# Shaping a minibinder against peptidoglycan-associated lipoprotein

A strand phenylalanine, lying close to an arginine, is the most distinctive residue of this site on peptidoglycan-associated lipoprotein. Loops and helices supply most of the surrounding surface. All structures here were computed, and every verdict on binding came from a prediction, not a measurement.

Target sequence: MRRIQSIARSPIAIALFMSLAVAGCASKKNLPNNAGDLGLGAGAATPGSSQDFTVNVGDRIFFDLDSSLIRADAQQTLSKQAQWLQRYPQYSITIEGHADERGTREYNLALGQRRAAATRDFLASRGVPTNRMRTISYGNERPVAVCDADTCWSQNRRAVTVLNGAGR

Starting 72-residue minibinder: DYSVDDLLRLLRVQVQIVRMLIEQYAKGNPEAKEEILDIFRRSFEALVKLGPEHEKDLRPVFESWMKQFERQ

The predicted pose of the binder on its target:
């Protein structure tokens, strides 16, 4: 096993240190959406792997409050997901819809299902066969961030594309 | 200069990098995981310096991710 000090010299450690430097130097208009946008992190992910999907494509999209509309930034991410899924036809997906903690459990289950369905419909419109896609809603029961502020709530308003049946 | 949304976007990129580093280097190696998480903490503190007025809004999100990574 490599020593901890050698992690600091690896291409991945360089990507992390560059993240520190880039945060101070990046143009606000050109802030990265994914680690792959930095050009340094993609080399560690095998093409067609789940890491490749997460790092180079993006596995999740975010929604505005009480909305299931696919925002412009989300459309870009889902177009990249669709292209990737067509390149790697061995995968099926489960689209998990989520809501933030406010409102009733039943309301949030329904909202999460609408978000998952809207995500599926967008991917279908970009050529992903519906028989490769399932939807599920977790409502507000699986928060990523828990605090009493919009910065946490906005992280929970999401749909997550989960790869299933990844062949080895 | 940077909005809270700008900083959340950068934090999400940091999380992607940490996830990748843990998968590549820290499986079954708690010492490597601790080093990666220390780098993540330092990276977050640098992020906060870009917009210190937003620290109160960003730190709970960071701590939530740190807790999730510590469980893995």
């Amino acid at each position: 096993m490599r020593r901890i000090q050698s992690i600091a010299r690896s291409p991945i450690a360089i990507a992390l240190f560059m993240s520190l430097a880039v945060a101070g130097c990046a143009s606000k208009k050109n802030l990265p959406n994914n680690a792959g946008d930095l050009g340094l992190g993609a080399g560690a992910a095998t093409p067609g792997s789940s890491q490749d999907f997460t790092v180079n494509v993006g596995d999740r999209i975010f929604f505005d409050l009480d909305s299931s509309l696919i925002r412009a930034d989300a459309q870009q991410t889902l177009s990249k997901q669709a292209q990737w899924l067509q390149r790697y036809p061995q995968y099926s997906i489960t689209i998990e819809g989520h809501a933030d903690e406010r409102g009733t459990r039943e309301y949030n289950l329904a909202l999460g299902q609408r978000r998952a369905a809207a995500t599926r419909d967008f991917l279908a419109s970009r050529g992903v066969p519906t028989n490769r896609m399932r939807t599920i809603s977790y409502g507000n029961e699986r928060p990523v961030a828990v605090c009493d502020a919009d910065t946490c709530w906005s992280q929970n308003r999401r749909a997550v594309t989960v790869l299933n049946g990844a062949g080895r | 200069d940077y909005s809270v949304d700008d900083l959340l976007r950068l934090l999400r990129v940091q999380v992607q990098i940490v996830r990748m580093l843990i998968e590549q280097y820290a499986k079954g190696n708690p010492e490597a995981k601790e080093e990666i998480l220390d780098i993540f903490r330092r990276s977050f503190e640098a992020l906060v310096k870009l917009g210190p007025e937003h620290e109160k809004d960003l730190r709970p999100v960071f701590e939530s991710w740190m807790k999730q990574f510590e469980r893995q």

Each step changed the best design so far, called the parent. Changes always refer to binder residues.

## The contacts of binder helices 2 and 3

The first step was Ile39Ala + Trp65Tyr. Ile39, in helix 2, had rested on target Leu16, and Trp65, in helix 3, on target Val144. The variant was predicted to bind better and became the parent. Ala39 only grazed target Ile12 and Leu16, while Tyr65 hydrogen-bonded to target Gln155, which lost its bond to binder Arg12. Binder Ser43 gained a bond to the target Leu16 backbone, so the smaller alanine may have let helix 2 settle closer, though neither change was tested alone.

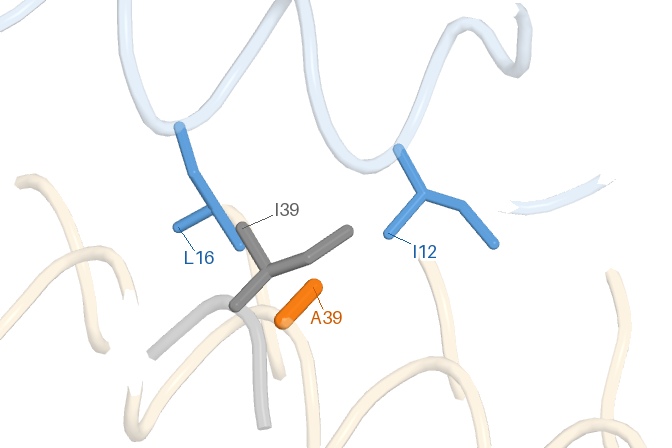
Ile39Ala beside target Ile12 and Leu16, with the old side chain gray, the new one orange and target residues blue. Dashes in these pictures mark polar contacts in a single prediction; the text counts only contacts that most of the models share.

## Helix 1 and its neighbours

Ile17Met + Met20Asp altered two hydrophobic residues of helix 1. Ile17 had touched target Ala15, Leu16 and Leu40, and Met20 target Val55. Predicted binding was worse. Met17 met target Leu16, Ser19 and Ala35, and Asp20 stayed against target Val55. A carboxylate gives up water for little return beside a valine, which may explain the loss.

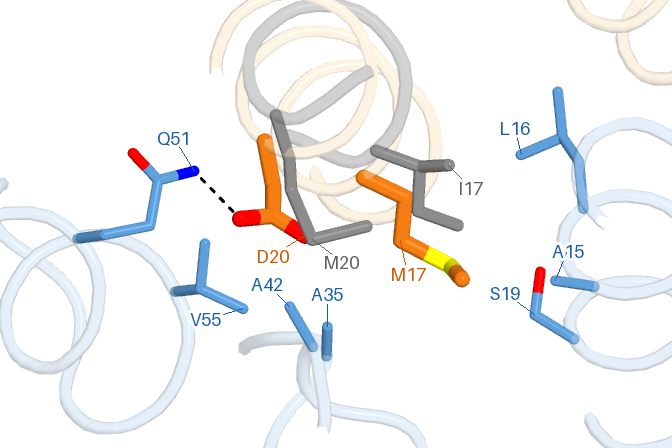
Ile17Met + Met20Asp with target Leu16, Ser19, Ala35 and Val55.

In Leu8Ala + Leu21Gln, the original leucines had leaned on target Thr151 and Ile12, respectively. This design was predicted to bind far worse. It could not be placed reliably on the target, so its contacts were unknown. Removing both leucines may have weakened the interface or the binder's own fold.

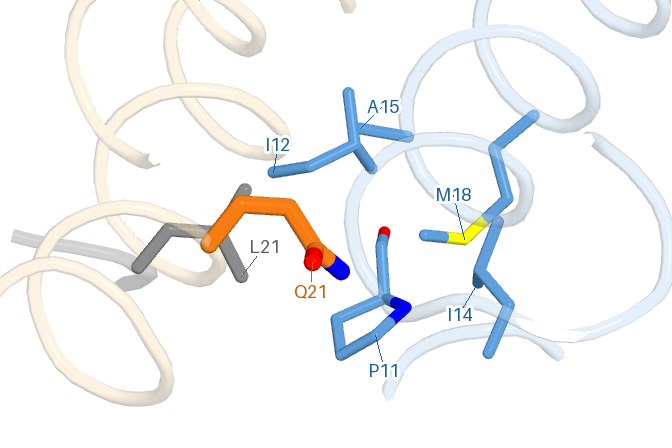
Leu21Gln near target Pro11, Ile12 and Ala15.

Next came Gln16Arg + Arg42Met + Ser64Pro, one change per helix. Gln16 had hydrogen-bonded to target Asn34 and the Ala35 backbone, Arg42 had brushed target Ile7 and Phe17, and Ser64 had touched target Ala145 and bonded to the Val146 backbone. The prediction was for far worse binding, with no dependable pose. Arginine may have been too long for the glutamine's place, and proline could have distorted helix 3.

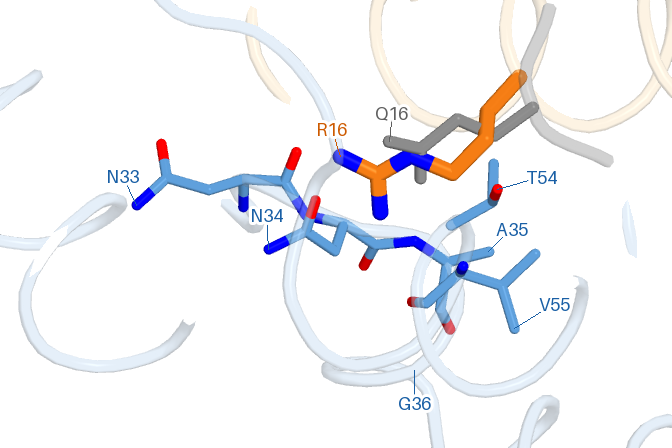
Gln16Arg, laid onto the parent's pose, with target Asn34, Ala35 and Thr54.

Gln16Glu + Ala39Val replaced that same glutamine, bonded to target Asn34 and Ala35, and the alanine skimming target Ile12 and Leu16. The pair was predicted to bind worse. Glu16 kept the backbone bond but lost the one to target Asn34, and Val39 pressed on target Ala8, Ala13 and Leu16. A neutral amide, able to both donate and accept hydrogen bonds, may suit this target loop better, although the bulkier valine could also have contributed.

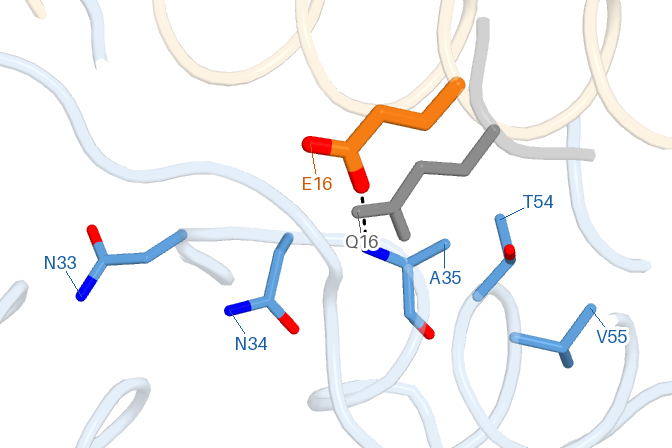
Gln16Glu among target Asn33, Asn34, Ala35 and Thr54.

Val15Arg + Ala46Gln involved two marginal positions: Val15 had no persistent target partner, and Ala46, in helix 2, only just reached target Phe17 and Leu20. The result was predicted to bind far better, and both changes were carried forward. Gln46 settled against target Leu20. Arg15 lay near target Arg60, a like-charge pairing that did not explain the gain. Elsewhere, binder Arg19 formed a salt bridge with target Asp59, binder Arg12 regained its bond to target Gln155, and binder Val13 reached target Ala35, though the bond from binder Ser43 disappeared. The benefit may have been largely indirect.

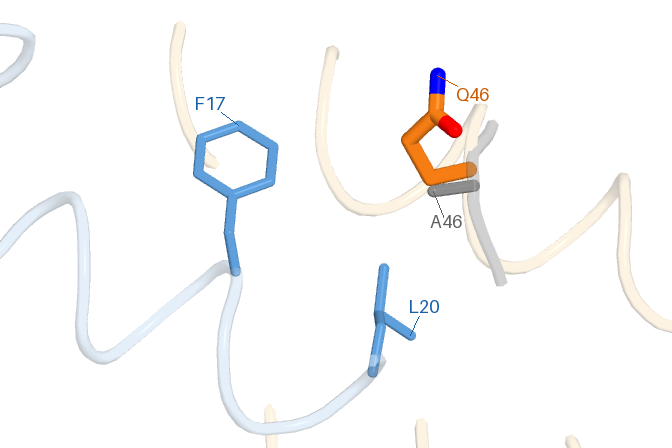
Ala46Gln beside target Phe17 and Leu20.

The next step was Met20Ile + Glu23Lys + Arg42Gln. Met20 had spanned target Ala44, Gln51 and Val55, Glu23 had touched target Gln51, and Arg42 had no regular contact. Modelled binding got worse. Ile20 retained only target Val55, neither Lys23 nor Gln42 held a partner, and the salt bridge to target Asp59 vanished. Branched isoleucine probably lacked the reach of flexible methionine, and the charge reversal may have added to the cost.

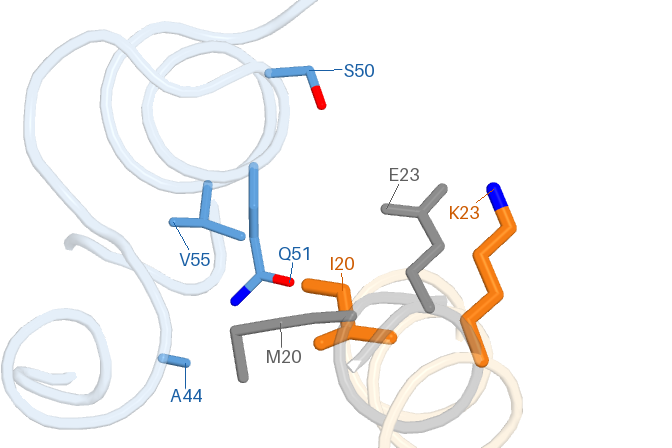
Met20Ile + Glu23Lys with target Ala44, Gln51 and Val55.

## The binder's N-terminal end and outer edges

Asp1Leu + Ala32Val changed the first residue, whose backbone bonded to target Lys28, and a helix 2 alanine with no lasting target contact. Predicted binding was about the same, so the parent stayed. Leu1 made the same bond, as one might expect when the main chain does the bonding, and Val32 found no partner.

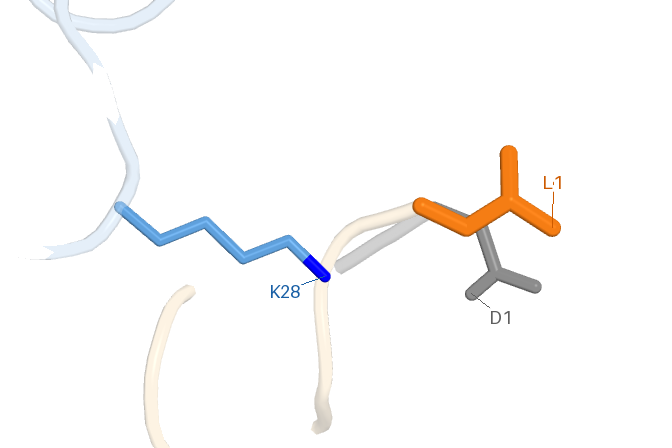
Asp1Leu next to target Lys28.

Before Leu10Trp + Arg42Leu, Leu10 had nestled against target Ala23, Leu31 and Pro32, while Arg42 was unengaged. The variant was predicted to bind far worse. Trp10 gained target Leu20 and Leu38 but lost Leu31, Leu42 met target Phe17, and binder Arg9 no longer lay against target Pro32. The large indole may have disturbed the fit to that loop despite the added hydrophobic contact.

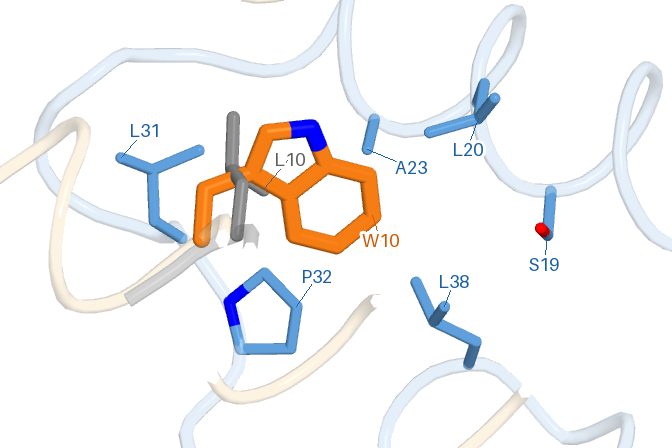
Leu10Trp among target Leu20, Ala23, Leu31, Pro32 and Leu38.

Asp1Ser + Arg42Lys + Gln68Asn followed. Asp1 had made its backbone bond to target Lys28, Arg42 still lacked a partner, and Gln68, in helix 3, had rested on target Val144. This combination was predicted to bind better and became the parent. Ser1 kept the bond and Lys42 stayed free, while Asn68 hydrogen-bonded to the target Val144 backbone. The shorter amide may have been better positioned, but its effect was not isolated.

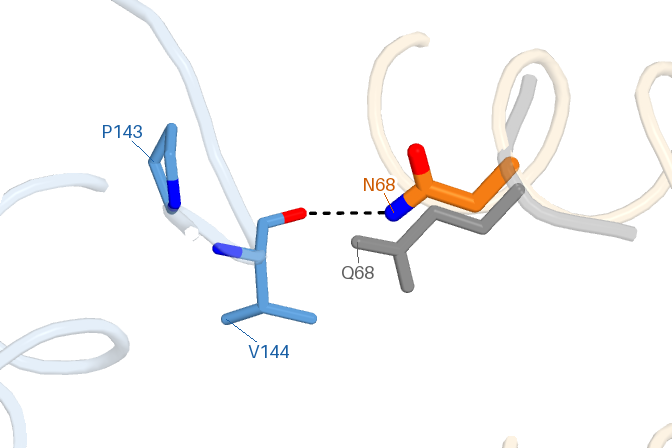
Gln68Asn beside target Pro143 and Val144.

## The centre of helix 1

Arg12Ser + Arg15Phe exchanged two arginines. Arg12 had lain against target Phe62 and bonded to Gln155, and Arg15 had sat near target Arg60. Binding was predicted to be far worse. Ser12 still bonded to target Gln155 but missed Phe62, Phe15 scarcely reached target Arg60, and binder Gln16 lost its bonds to target Asn34 and Thr54. Arginine's long chain and flat, charged tip suit an aromatic ring, and losing that pairing may have outweighed any relief from charge repulsion.

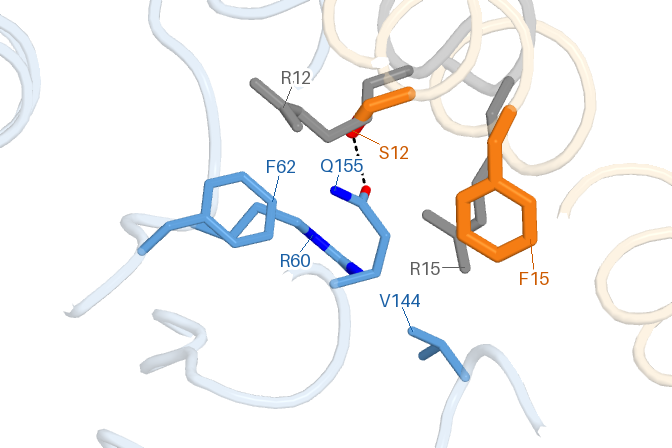
Arg12Ser + Arg15Phe with target Arg60, Phe62 and Gln155.

Arg12Gly + Arg19Tyr again replaced the partner of target Phe62 and Gln155, now with the arginine that bridged to target Asp59. It too was predicted to bind far worse. Gly12 made no sustained contact, and Tyr19 rested on target Thr54 with no salt bridge. Both losses plausibly mattered, and glycine also tends to loosen helices.

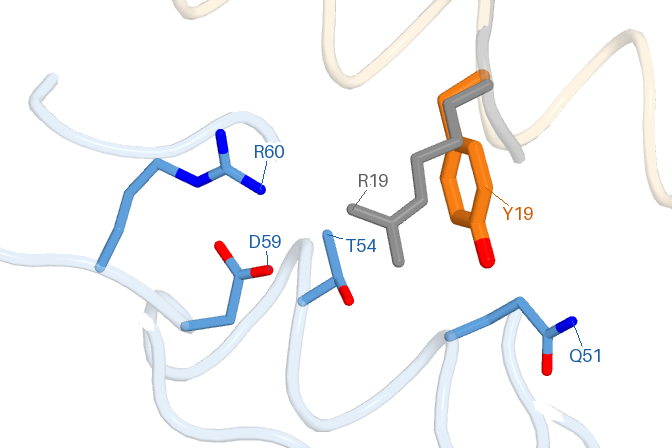
Arg19Tyr near target Thr54, Asp59 and Arg60.

In Val13Arg + Val61Ala, Val13 had fitted along the target stretch from Pro32 to Ala35, and Val61, in helix 3, against target Thr151 and Cys152. Far worse binding was predicted. The binder shifted, leaving Arg13 with only target Asn34 and Ala61 with only target Thr151, and hydrogen bonds to target Lys28, Asn33 and Asn34 were lost. Arginine probably could not fit where the compact valine had.

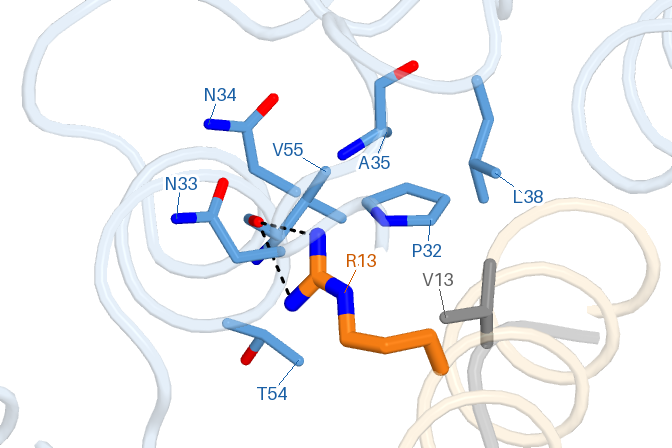
Val13Arg against target Pro32, Asn33, Asn34 and Ala35.

Then came Arg9Tyr + Arg12Met + Tyr25Leu. Arg9 had hydrogen-bonded to target Asn33 and the backbones of Leu31 and Pro32, Arg12 had engaged target Phe62 and Gln155, and Tyr25 had no stable partner. The design was predicted to bind far worse, and no trustworthy pose emerged. Tyrosine and methionine presumably could not reproduce the arginines' hydrogen bonding.

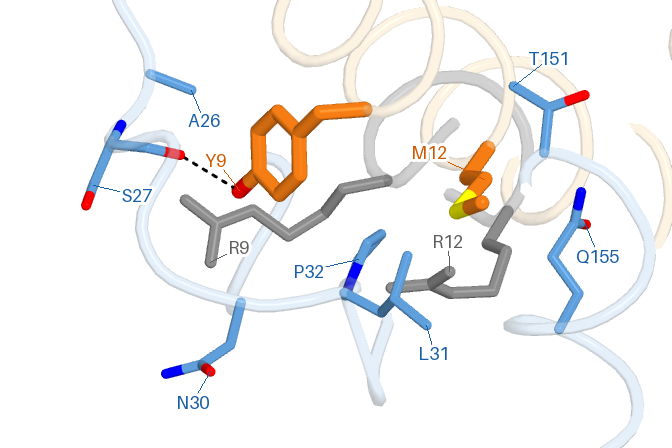
Arg9Tyr + Arg12Met with target Leu31, Pro32, Thr151 and Gln155.

## The side facing the target's N-terminal region

Glu23Phe + Gln24Asn + Ala39Pro changed a glutamate bonded to target Gln51, a glutamine grazing the same residue, and an alanine lightly touching target Leu16. The prediction was for worse binding. Phe23 touched target Gln51 without a hydrogen bond, Asn24 skimmed target Ala44 and Gln51, and Pro39 met target Ile12. The salt bridge to target Asp59 also went. Lost polar contacts or proline strain in helix 2 could have been responsible.

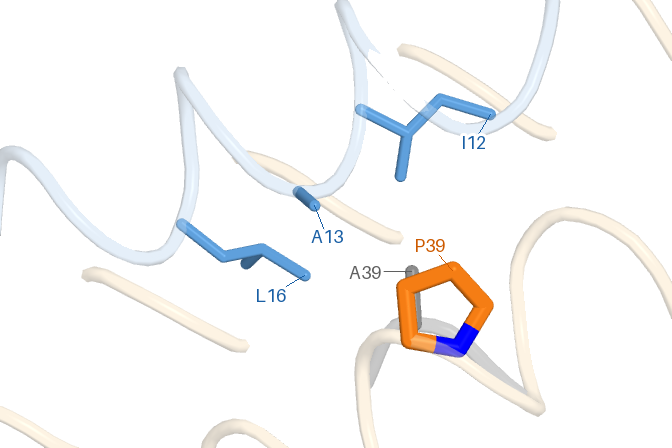
Ala39Pro beside target Ile12, Ala13 and Leu16.

Neither original residue in Gln14Arg + Ile36Leu had held a consistent target contact. The variant was predicted to bind far worse. Arg14 reached target Leu20 and Ala21, Leu36 stayed free, and the pose moved, breaking the bonds from binder Arg12 to target Gln155 and from binder Gln16 to target Thr54. The new arginine contact may have pushed helix 1 out of alignment.

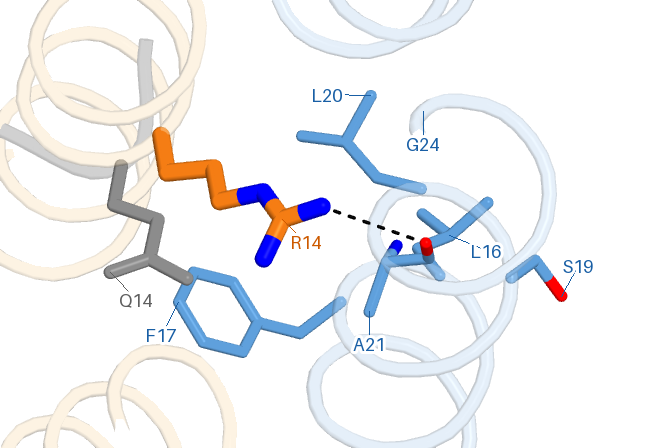
Gln14Arg near target Leu16, Leu20 and Ala21.

Ile17Glu + Asn68Ser replaced an isoleucine lying on target Ala35 and the asparagine bonded to the target Val144 backbone. Predicted binding was far worse, and the parent was kept. In a shifted pose, Glu17 bonded to target Ser19 and touched Leu20 and Ala35, while Ser68 lost hold of the target. A charge likely suited this mostly nonpolar patch poorly, and serine may have been too short.

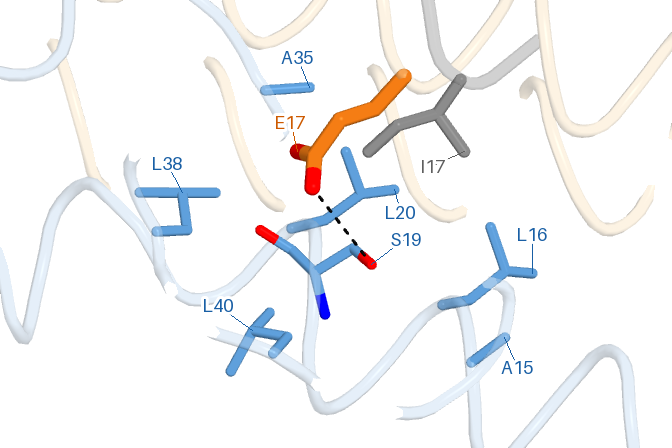
Ile17Glu among target Ser19, Leu20 and Ala35.

## The interface as a whole

The best design carried Asp1Ser + Val15Arg + Ile39Ala + Arg42Lys + Ala46Gln + Trp65Tyr + Gln68Asn and was predicted to bind far better than the start.

Final sequence: SYSVDDLLRLLRVQRQIVRMLIEQYAKGNPEAKEEILDAFRKSFEQLVKLGPEHEKDLRPVFESYMKNFERQ

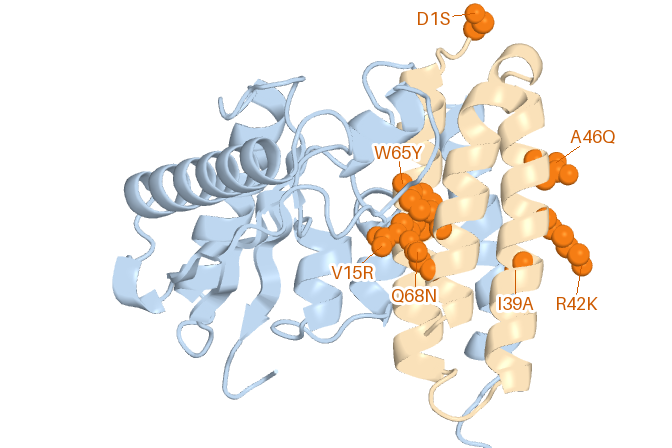
The whole final complex, with the target pale blue, the binder pale orange and side chains that differ from the start as orange spheres.

Every step combined changes, so preferences at single positions remain inferences. Binder helix 1 carried most of the interface. There the predictions favored Arg9 and a neutral Gln16 for hydrogen bonds along target Leu31 to Ala35, Arg12 against target Phe62, and Arg19 opposite target Asp59. Among these they favored hydrophobic residues of fitting size: binder Leu8, Leu10, a compact Val13, Ile17 and a flexible Met20. Binder Arg15 and Gln46 were favored as a pair.

On binder helix 3, the predictions favored Val61 for nonpolar contact and Ser64, Tyr65 and Asn68 for hydrogen bonds, and on helix 2 a small alanine at position 39. They disfavored designs with acids at binder positions 16, 17 or 20, bulkier residues at 10, 13 or 14, prolines within helices, or replacements for the arginines at 9, 12 and 19.